# Tuning a minibinder against a cyanobacterial nucleotidyl transferase domain

A loop tryptophan, with a phenylalanine beside it, is the most distinctive residue of this binding site. It belongs to a polymerase nucleotidyl transferase domain-containing protein from Cyanophyceae, here the target of a helical minibinder of 82 residues.

Target sequence: MGCSTAIRTIQDLQERRDELLAIFAKHGAHSVRIFGSVARGEATDKSDIDFLIDYDRNCTSAWFPGGLINDLESFLNSKVDITTVRGLSPLIAENVFQEAIEL

Starting binder: SFISEIFREIIEEIFEEFKKLFPPDKEVFYDFLFNNFLKRLKKILKRRGEPIDYKKINEGLAEFYKGEEGKKLFEEIEKELQ

Here is the predicted structure of the unmutated complex.
């Protein structure tokens, strides 16, 4: 399962789409997109994989994504960043939306 | 406790940054906190030479959130966002 192969491209992620979507769904996330260096075709083996998600939360307990990140990093053997659309900084939001690619 | 102080400081720093970027909105704040909390915590843990253990972090946050100091902090933040 890719221990020696870094995730660098959208195709690498699309090949694992069903498994990835199952992990996101387990944690209540949906509308999963990729942005950042992977989406731009600029990723290296040291690049984080940036996911953009929709995630409806109540105010009680789900604001920290630790379980989701742990499951994703274990599956992909790569560093992962998770960003919600609603909490996206307005300073970068337009660029993120322009480059985002649906998983 | 030491962990509670770290969590409080990070959450307060993120709240101050939030106020510079967004109009008051509780739900947007929690999403912004979601997007930023771990990055700041990782910097602190790296400086201390401590491993990143997502399950322990999640458990500590749940405990902080339910404790008196966490409840008071989030109540104060939510009042400012109303």
């Amino acid at each position: 399962m890719g221990c020696s192969t870094a995730i660098r491209t959208i195709q690498d992620l699309q090949e694992r789409r069903d498994e990835l979507l199952a992990i996101f769904a387990k944690h209540g996330a949906h509308s999963v997109r990729i942005f950042g260096s992977v989406a731009r075709g600029e990723a290296t083996d040291k690049s984080d994989i940036d996911f953009l998600i929709d995630y409806d939360r109540n105010c009680t307990s789900a604001w920290f994504p630790g379980g989701l990140i742990n499951d994703l990093e274990s599956f992909l053997n790569s560093k992962v960043d998770i960003t919600t659309v609603r909490g996206l900084s307005p300073l970068i939001a337009e660029n993120v939306f322009q480059e985002a690619i649906e998983l | 406790s030491f962990i509670s102080e770290i969590f409080r400081e990070i959450i307060e720093e993120i709240f101050e940054e939030f106020k510079k970027l967004f109009p008051p909105d509780k739900e947007v704040f929690y999403d912004f906190l979601f997007n930023n909390f771990l990055k700041r915590l990782k910097k602190i843990l790296k400086r201390r030479g401590e491993p990143i253990d997502y399950k322990k972090i999640n458990e500590g946050l749940a405990e902080f959130y339910k404790g008196e100091e966490g409840k008071k902090l989030f109540e104060e933040i939510e009042k400012e966002l109303q």

Nothing here comes from measurement, as every structure and every effect on binding is predicted.

At the start, binder helices 2 and 3 cover the target's aromatic pair, Trp63 and Phe64. Acidic residues early in helix 2 meet target Arg57 and Arg86, while helix 1 reaches target Pro90 and Leu91. Each design is built from, and compared with, the current lead, which is initially the starting binder.

1. In the p.Val28Trp + p.Asn35Gln variant, predicted recognition of the target is much poorer. In helix 2 of the lead, Val28 rests against target Arg86, and Asn35 hydrogen-bonds to the backbone of target Thr84 and Gly87. The variant has no reliable bound arrangement. Both new side chains are larger and may crowd this patch, but their effects cannot be separated.

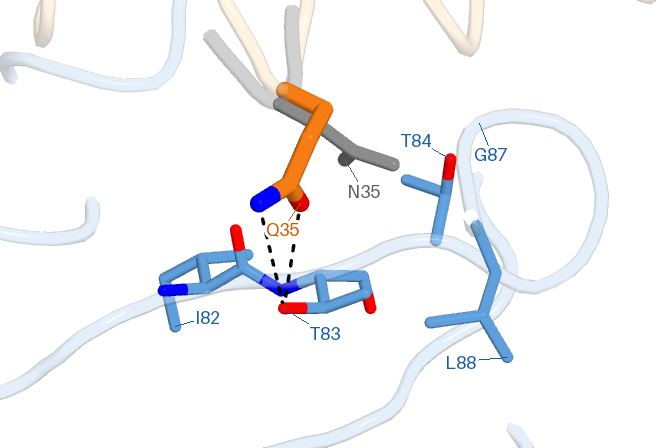
The p.Asn35Gln substitution, with the old side chain in gray, the new one in orange and target residues, including Thr83, Thr84 and Gly87, in blue. Here and below, any dashes link polar atoms that lie close in one sampled model; a bond that most other predictions lack is treated as absent in the text.

2. If we introduce p.Val28Leu, what we see in the model is looser binding. Leucine touches target Arg86 just as valine does, but binder Leu21 loses its contact with target Pro90. The longer side chain may nudge the binder enough to disturb a neighbouring patch, so the lead keeps valine.

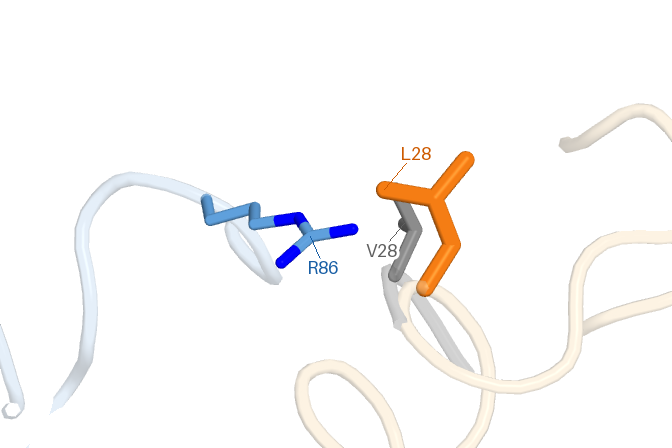
The p.Val28Leu substitution beside target Arg86.

3. If p.Leu33Phe + p.Phe34Gln is introduced, the computed verdict for binding is impairment. In helix 2, position 33 stays against target Trp63. Binder Phe34, however, nestles among target Tyr55, Arg57, Trp63, Pro65, Ile82 and Thr84, whereas glutamine hydrogen-bonds to target Tyr55 and the Ser61 backbone and touches Ala62. Binder Val28 also leaves target Arg86. The new polar bonds probably fail to repay the lost hydrophobic packing.

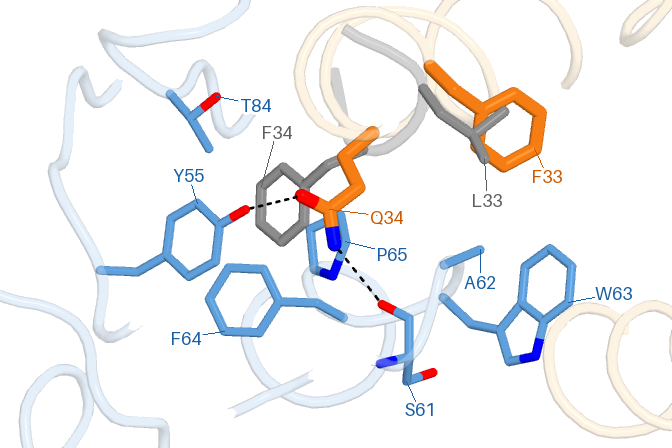
The p.Leu33Phe + p.Phe34Gln substitutions with target Tyr55, Ser61, Ala62 and Trp63.

4. Should p.Tyr30Gln + p.Leu38Gln be made, recognition of the target is expected to deteriorate. On helix 2, binder Tyr30 only grazes target Arg57 and Trp63, while Leu38 lies against target Phe64. The variant cannot be placed on the target with confidence. A polar amide is plausibly a poorer partner than leucine for an aromatic ring, though either substitution could contribute.

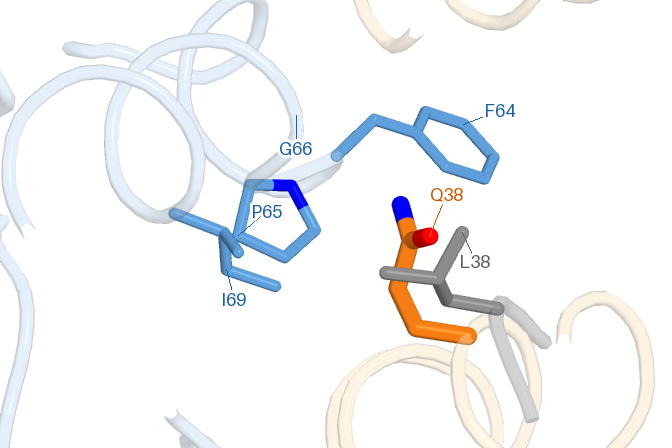
The p.Leu38Gln substitution near target Phe64, Pro65, Gly66 and Ile69.

5. The pair p.Phe22Tyr + p.Val28Phe is a predicted loss for binding. Binder Phe22, in the loop after helix 1, sits against target Pro90, and Val28 against target Arg86. No dependable complex emerges to show the new contacts. Extra bulk at position 28 is a reasonable suspect given design 2, but the added hydroxyl at position 22 may also matter.

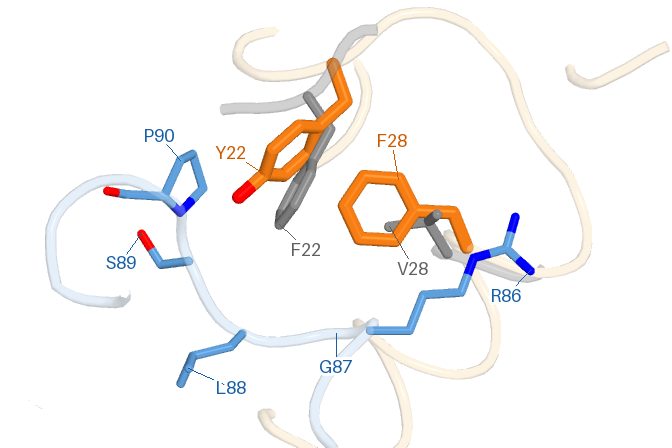
The p.Phe22Tyr + p.Val28Phe substitutions along the target loop from Arg86 to Pro90.

6. According to the prediction, p.Glu27Lys + p.Val28Trp makes the binder far worse at holding the target. Binder Glu27 forms a salt bridge with target Arg86, the residue that Val28 also touches. The variant's position on the target is uncertain. A likely explanation is that lysine turns attraction into repulsion while tryptophan crowds the same arginine.

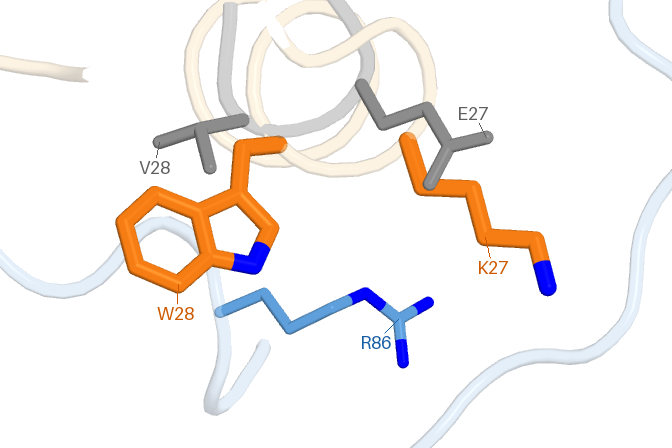
The p.Glu27Lys + p.Val28Trp substitutions beside target Arg86.

7. In the p.Ile11Tyr + p.Lys55Phe variant, modelled recognition of the target is poorer. Binder Ile11 in helix 1 brushes target Trp63, and its replacement makes no lasting contact. Binder Lys55 in helix 3 has no steady partner, and phenylalanine there only skims target Asn70. These marginal contacts do not explain the result.

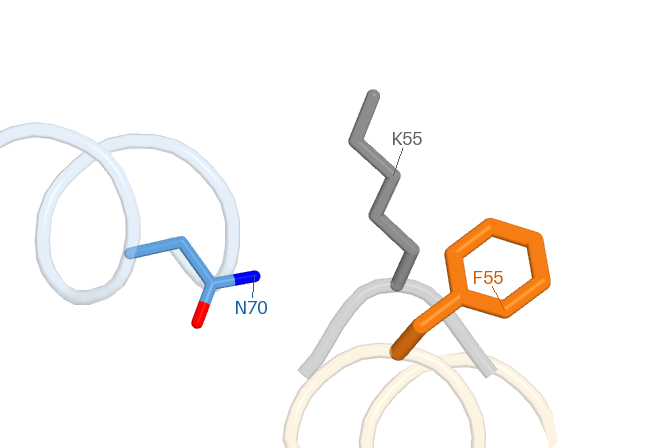
The p.Lys55Phe substitution near target Asn70.

8. If we introduce p.Leu21Asn + p.Phe34Gln, we can expect much looser binding. Binder Leu21 in helix 1 covers target Pro90 and Leu91, and Phe34 fills the patch around target Tyr55 and Pro65. No convincing bound structure is found for the variant. Making both residues polar probably weakens two separate hydrophobic footholds at once.

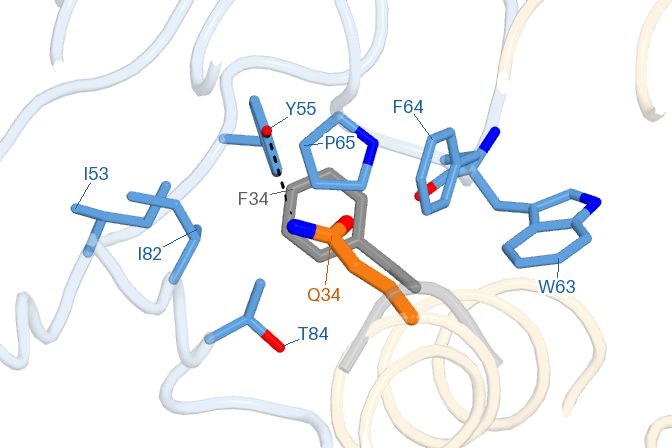
The p.Phe34Gln substitution among target Tyr55, Trp63, Pro65 and Ile82.

9. If p.Phe34Tyr + p.Asn35Tyr is introduced, the predicted verdict is severe impairment of binding. In the lead, these helix 2 neighbours both reach target Thr84, one by packing and the other by a hydrogen bond to its backbone. The variant's contacts cannot be read reliably. The hydroxyl at position 34 may be hard to bury, and a ring at position 35 is unlikely to reproduce the bonds of a small amide.

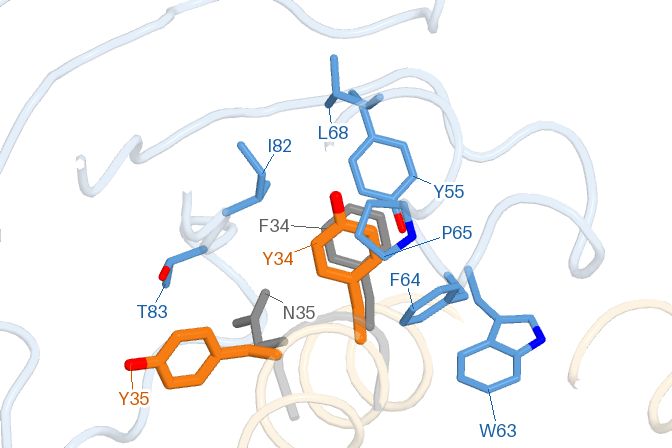
The p.Phe34Tyr + p.Asn35Tyr substitutions with target Tyr55, Pro65, Ile82 and Thr83.

10. Should p.Phe22Tyr + p.Asn35Gln be made, computed recognition of the target deteriorates sharply. The substitutions alter the binder's contact with target Pro90 and its bonds to the backbone of target Thr84 and Gly87, and no trustworthy complex results. Each looks conservative, yet each has now appeared in two unfavourable pairs. Chemical similarity does not guarantee a fit.

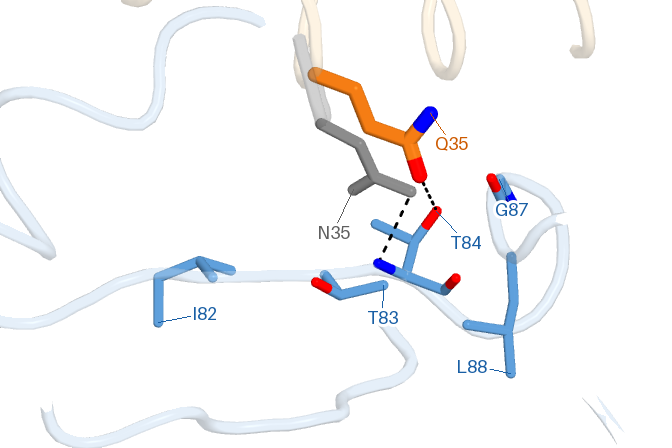
The p.Asn35Gln substitution facing target Thr83, Thr84 and Gly87.

11. The pair p.Leu33Glu + p.Phe37Tyr is a large predicted loss for binding. On helix 2, binder Leu33 touches target Trp63, and Phe37 touches both target Trp63 and Phe64. The model cannot settle the variant on the target. A charge and a hydroxyl are costly to remove from water, which may make them poor covers for these rings.

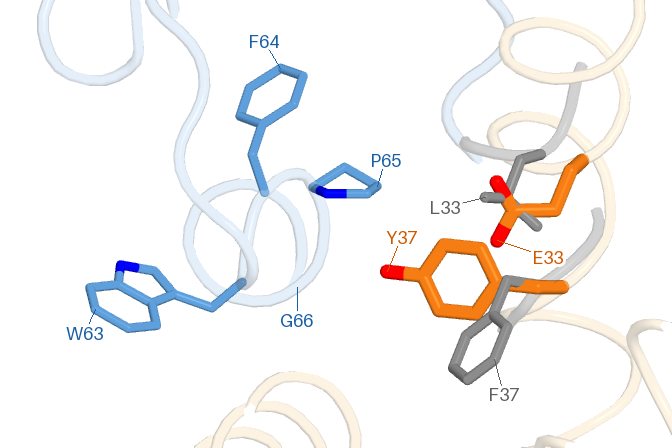
The p.Leu33Glu + p.Phe37Tyr substitutions beside target Trp63 and Phe64.

12. According to the prediction, p.Phe34Ile + p.Asn58Arg makes the binder better at holding the target. Binder Ile34 trades the broad contacts of phenylalanine for target Phe64 and Pro65. In helix 3, Asn58 touches target Phe64, whereas Arg58 lies against target Trp63, a pairing that suits arginine's flat, charged tip. Binder Tyr54 and Ile57 also gain that tryptophan, and binder Lys42 forms a salt bridge with target Glu73. The interface appears to repack, though neither substitution can be credited alone. This design becomes the current lead.

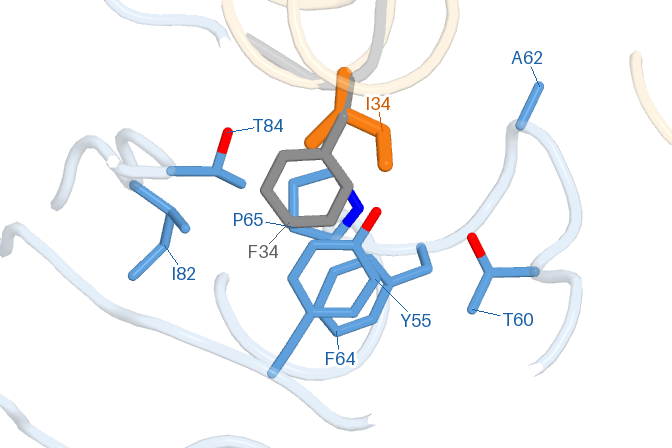
The p.Phe34Ile substitution among target Tyr55, Phe64, Pro65 and Ile82.

13. In the p.Glu27Asp + p.Asp31Gln variant, predicted recognition of the target is much poorer. Both of the lead's acids form salt bridges with target Arg86, and Asp31 also hydrogen-bonds to target Tyr55 and Thr84. The variant has no well-defined binding mode. Shortening one acid and neutralising the other probably unravels this network.

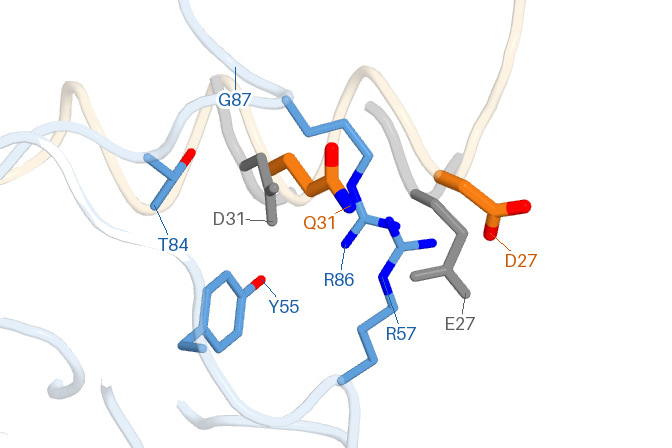
The p.Glu27Asp + p.Asp31Gln substitutions, laid onto the lead's pose, with target Tyr55, Arg57, Thr84 and Arg86.

14. If we introduce p.Asn35Gln alone, the model shows looser binding. Glutamine keeps asparagine's hydrogen bonds to target Thr84 and Gly87 but no longer packs against Thr84. Binder Asp31 loses its own bond to that threonine, although binder Ile34 gains target Tyr55. One extra methylene seems enough to strain the local geometry, which fits designs 1 and 10. Asn35 stays.

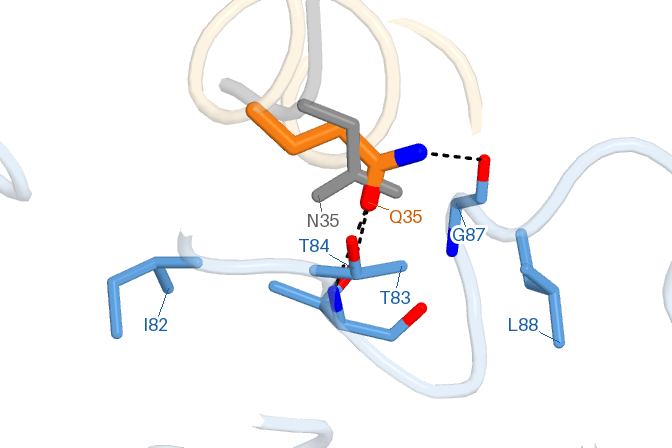
The p.Asn35Gln substitution with target Thr83, Thr84, Gly87 and Leu88.

15. If p.Leu38Tyr is introduced, the computed verdict for binding is improvement. In the current lead, Leu38 of helix 2 scarcely reaches target Gly66 and Ile69. Tyrosine packs against both, as well as target Trp63 and Pro65, and hydrogen-bonds to the Trp63 backbone. Binder Ile34 gains target Tyr55, while binder Ile57 leaves the tryptophan. The ring apparently fills spare room and delivers its hydroxyl to a partner. The substitution is carried forward.

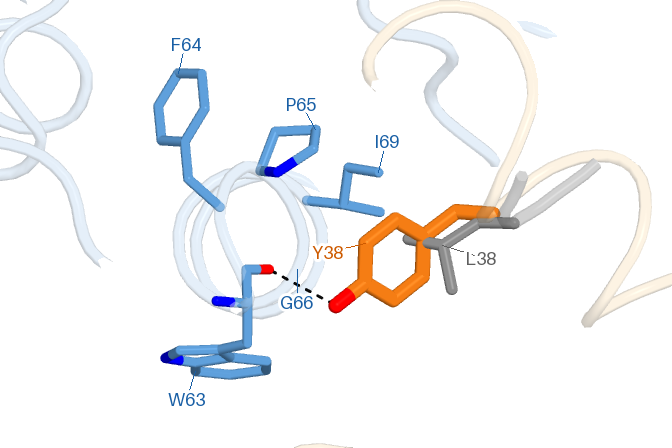
The p.Leu38Tyr substitution with target Trp63, Pro65, Gly66 and Ile69.

16. Should p.Tyr30Glu + p.Ile52Val be made, recognition of the target is expected to improve. Binder Tyr30 has no stable partner in the lead, but glutamate forms a salt bridge with target Arg57, which binder Glu27 now also touches. Position 52, in a binder loop, makes no steady target contact before or after. The new charge pair is the likelier cause, although it is not tested alone. Both substitutions join the lead.

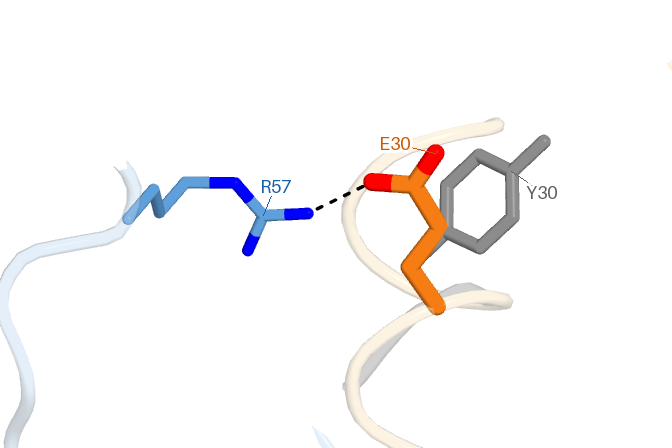
The p.Tyr30Glu substitution beside target Arg57.

17. The pair p.Leu21Phe + p.Leu61Pro is a large loss for modelled binding. Binder Phe21 retains leucine's contacts with target Pro90 and Leu91. Position 61 still touches target Trp63 and adds a bond through its own backbone. Binder Phe37 gains that tryptophan, but binder Tyr54 leaves it and Tyr38 loses its bond to the target backbone. Proline may distort helix 3, though a cost from Phe21 cannot be excluded. The lead is unchanged.

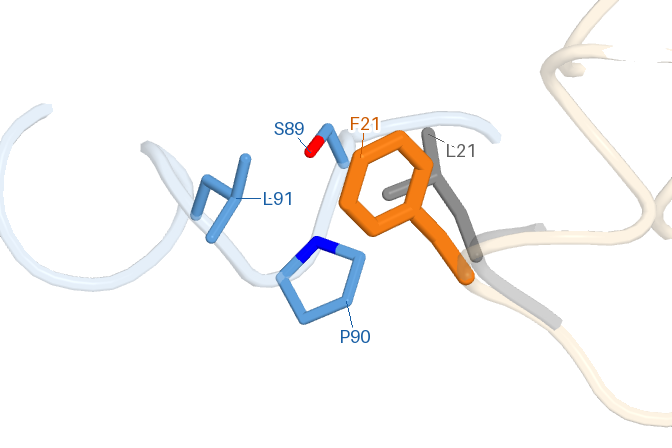
The p.Leu21Phe substitution near target Ser89, Pro90 and Leu91.

18. According to the prediction, p.Arg58Glu makes the binder worse at holding the target. Glutamate gives up arginine's contact with target Trp63, instead touching target Gly66 and bonding to the Gly67 backbone. Binder Tyr54 shifts from the tryptophan to Gly66, binder Tyr38 loses its hydrogen bond, and binder Tyr65 leaves target Ala62. New tryptophan contacts from binder Ile11 and Phe74 apparently do not compensate. Arginine seems to help organise this region, and it is retained.

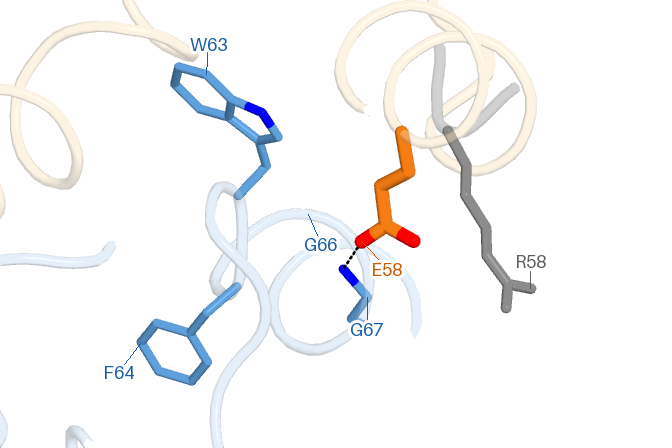
The p.Arg58Glu substitution with target Trp63, Phe64, Gly66 and Gly67.

The best design overall is design 16, which carries p.Tyr30Glu + p.Phe34Ile + p.Leu38Tyr + p.Ile52Val + p.Asn58Arg. It is predicted to bind far better than the starting binder, and its interface is modelled with confidence.

Final binder: SFISEIFREIIEEIFEEFKKLFPPDKEVFEDFLINNFYKRLKKILKRRGEPVDYKKIREGLAEFYKGEEGKKLFEEIEKELQ

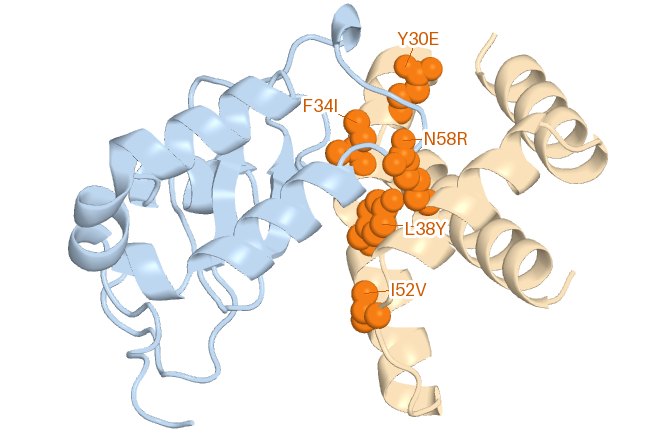
The final complex, with the target in pale blue, the binder in pale orange and the side chains that differ from the start as orange spheres.

The predictions favour a binder that surrounds the target's Trp63 loop. Binder Tyr38, Tyr54, Arg58 and Leu61 all meet the tryptophan, and single substitutions support tyrosine over leucine at 38 and arginine over glutamate at 58. Binder position 34 appears to want a hydrophobic side chain, such as isoleucine, against target Tyr55, Phe64 and Pro65.

They also favour acids at binder positions 27, 30 and 31, facing target Arg57 and Arg86, with a small valine at 28 and asparagine at 35 for the backbone of target Thr84 and Gly87. At the edges, binder Leu21 and Phe22 cover target Pro90, and binder Lys42 pairs with target Glu73. The changes to avoid are larger side chains at 28 or 35 and, on the less direct evidence of paired substitutions, loss of the acids, polar replacements at 21, 33 or 34, and proline within helix 3.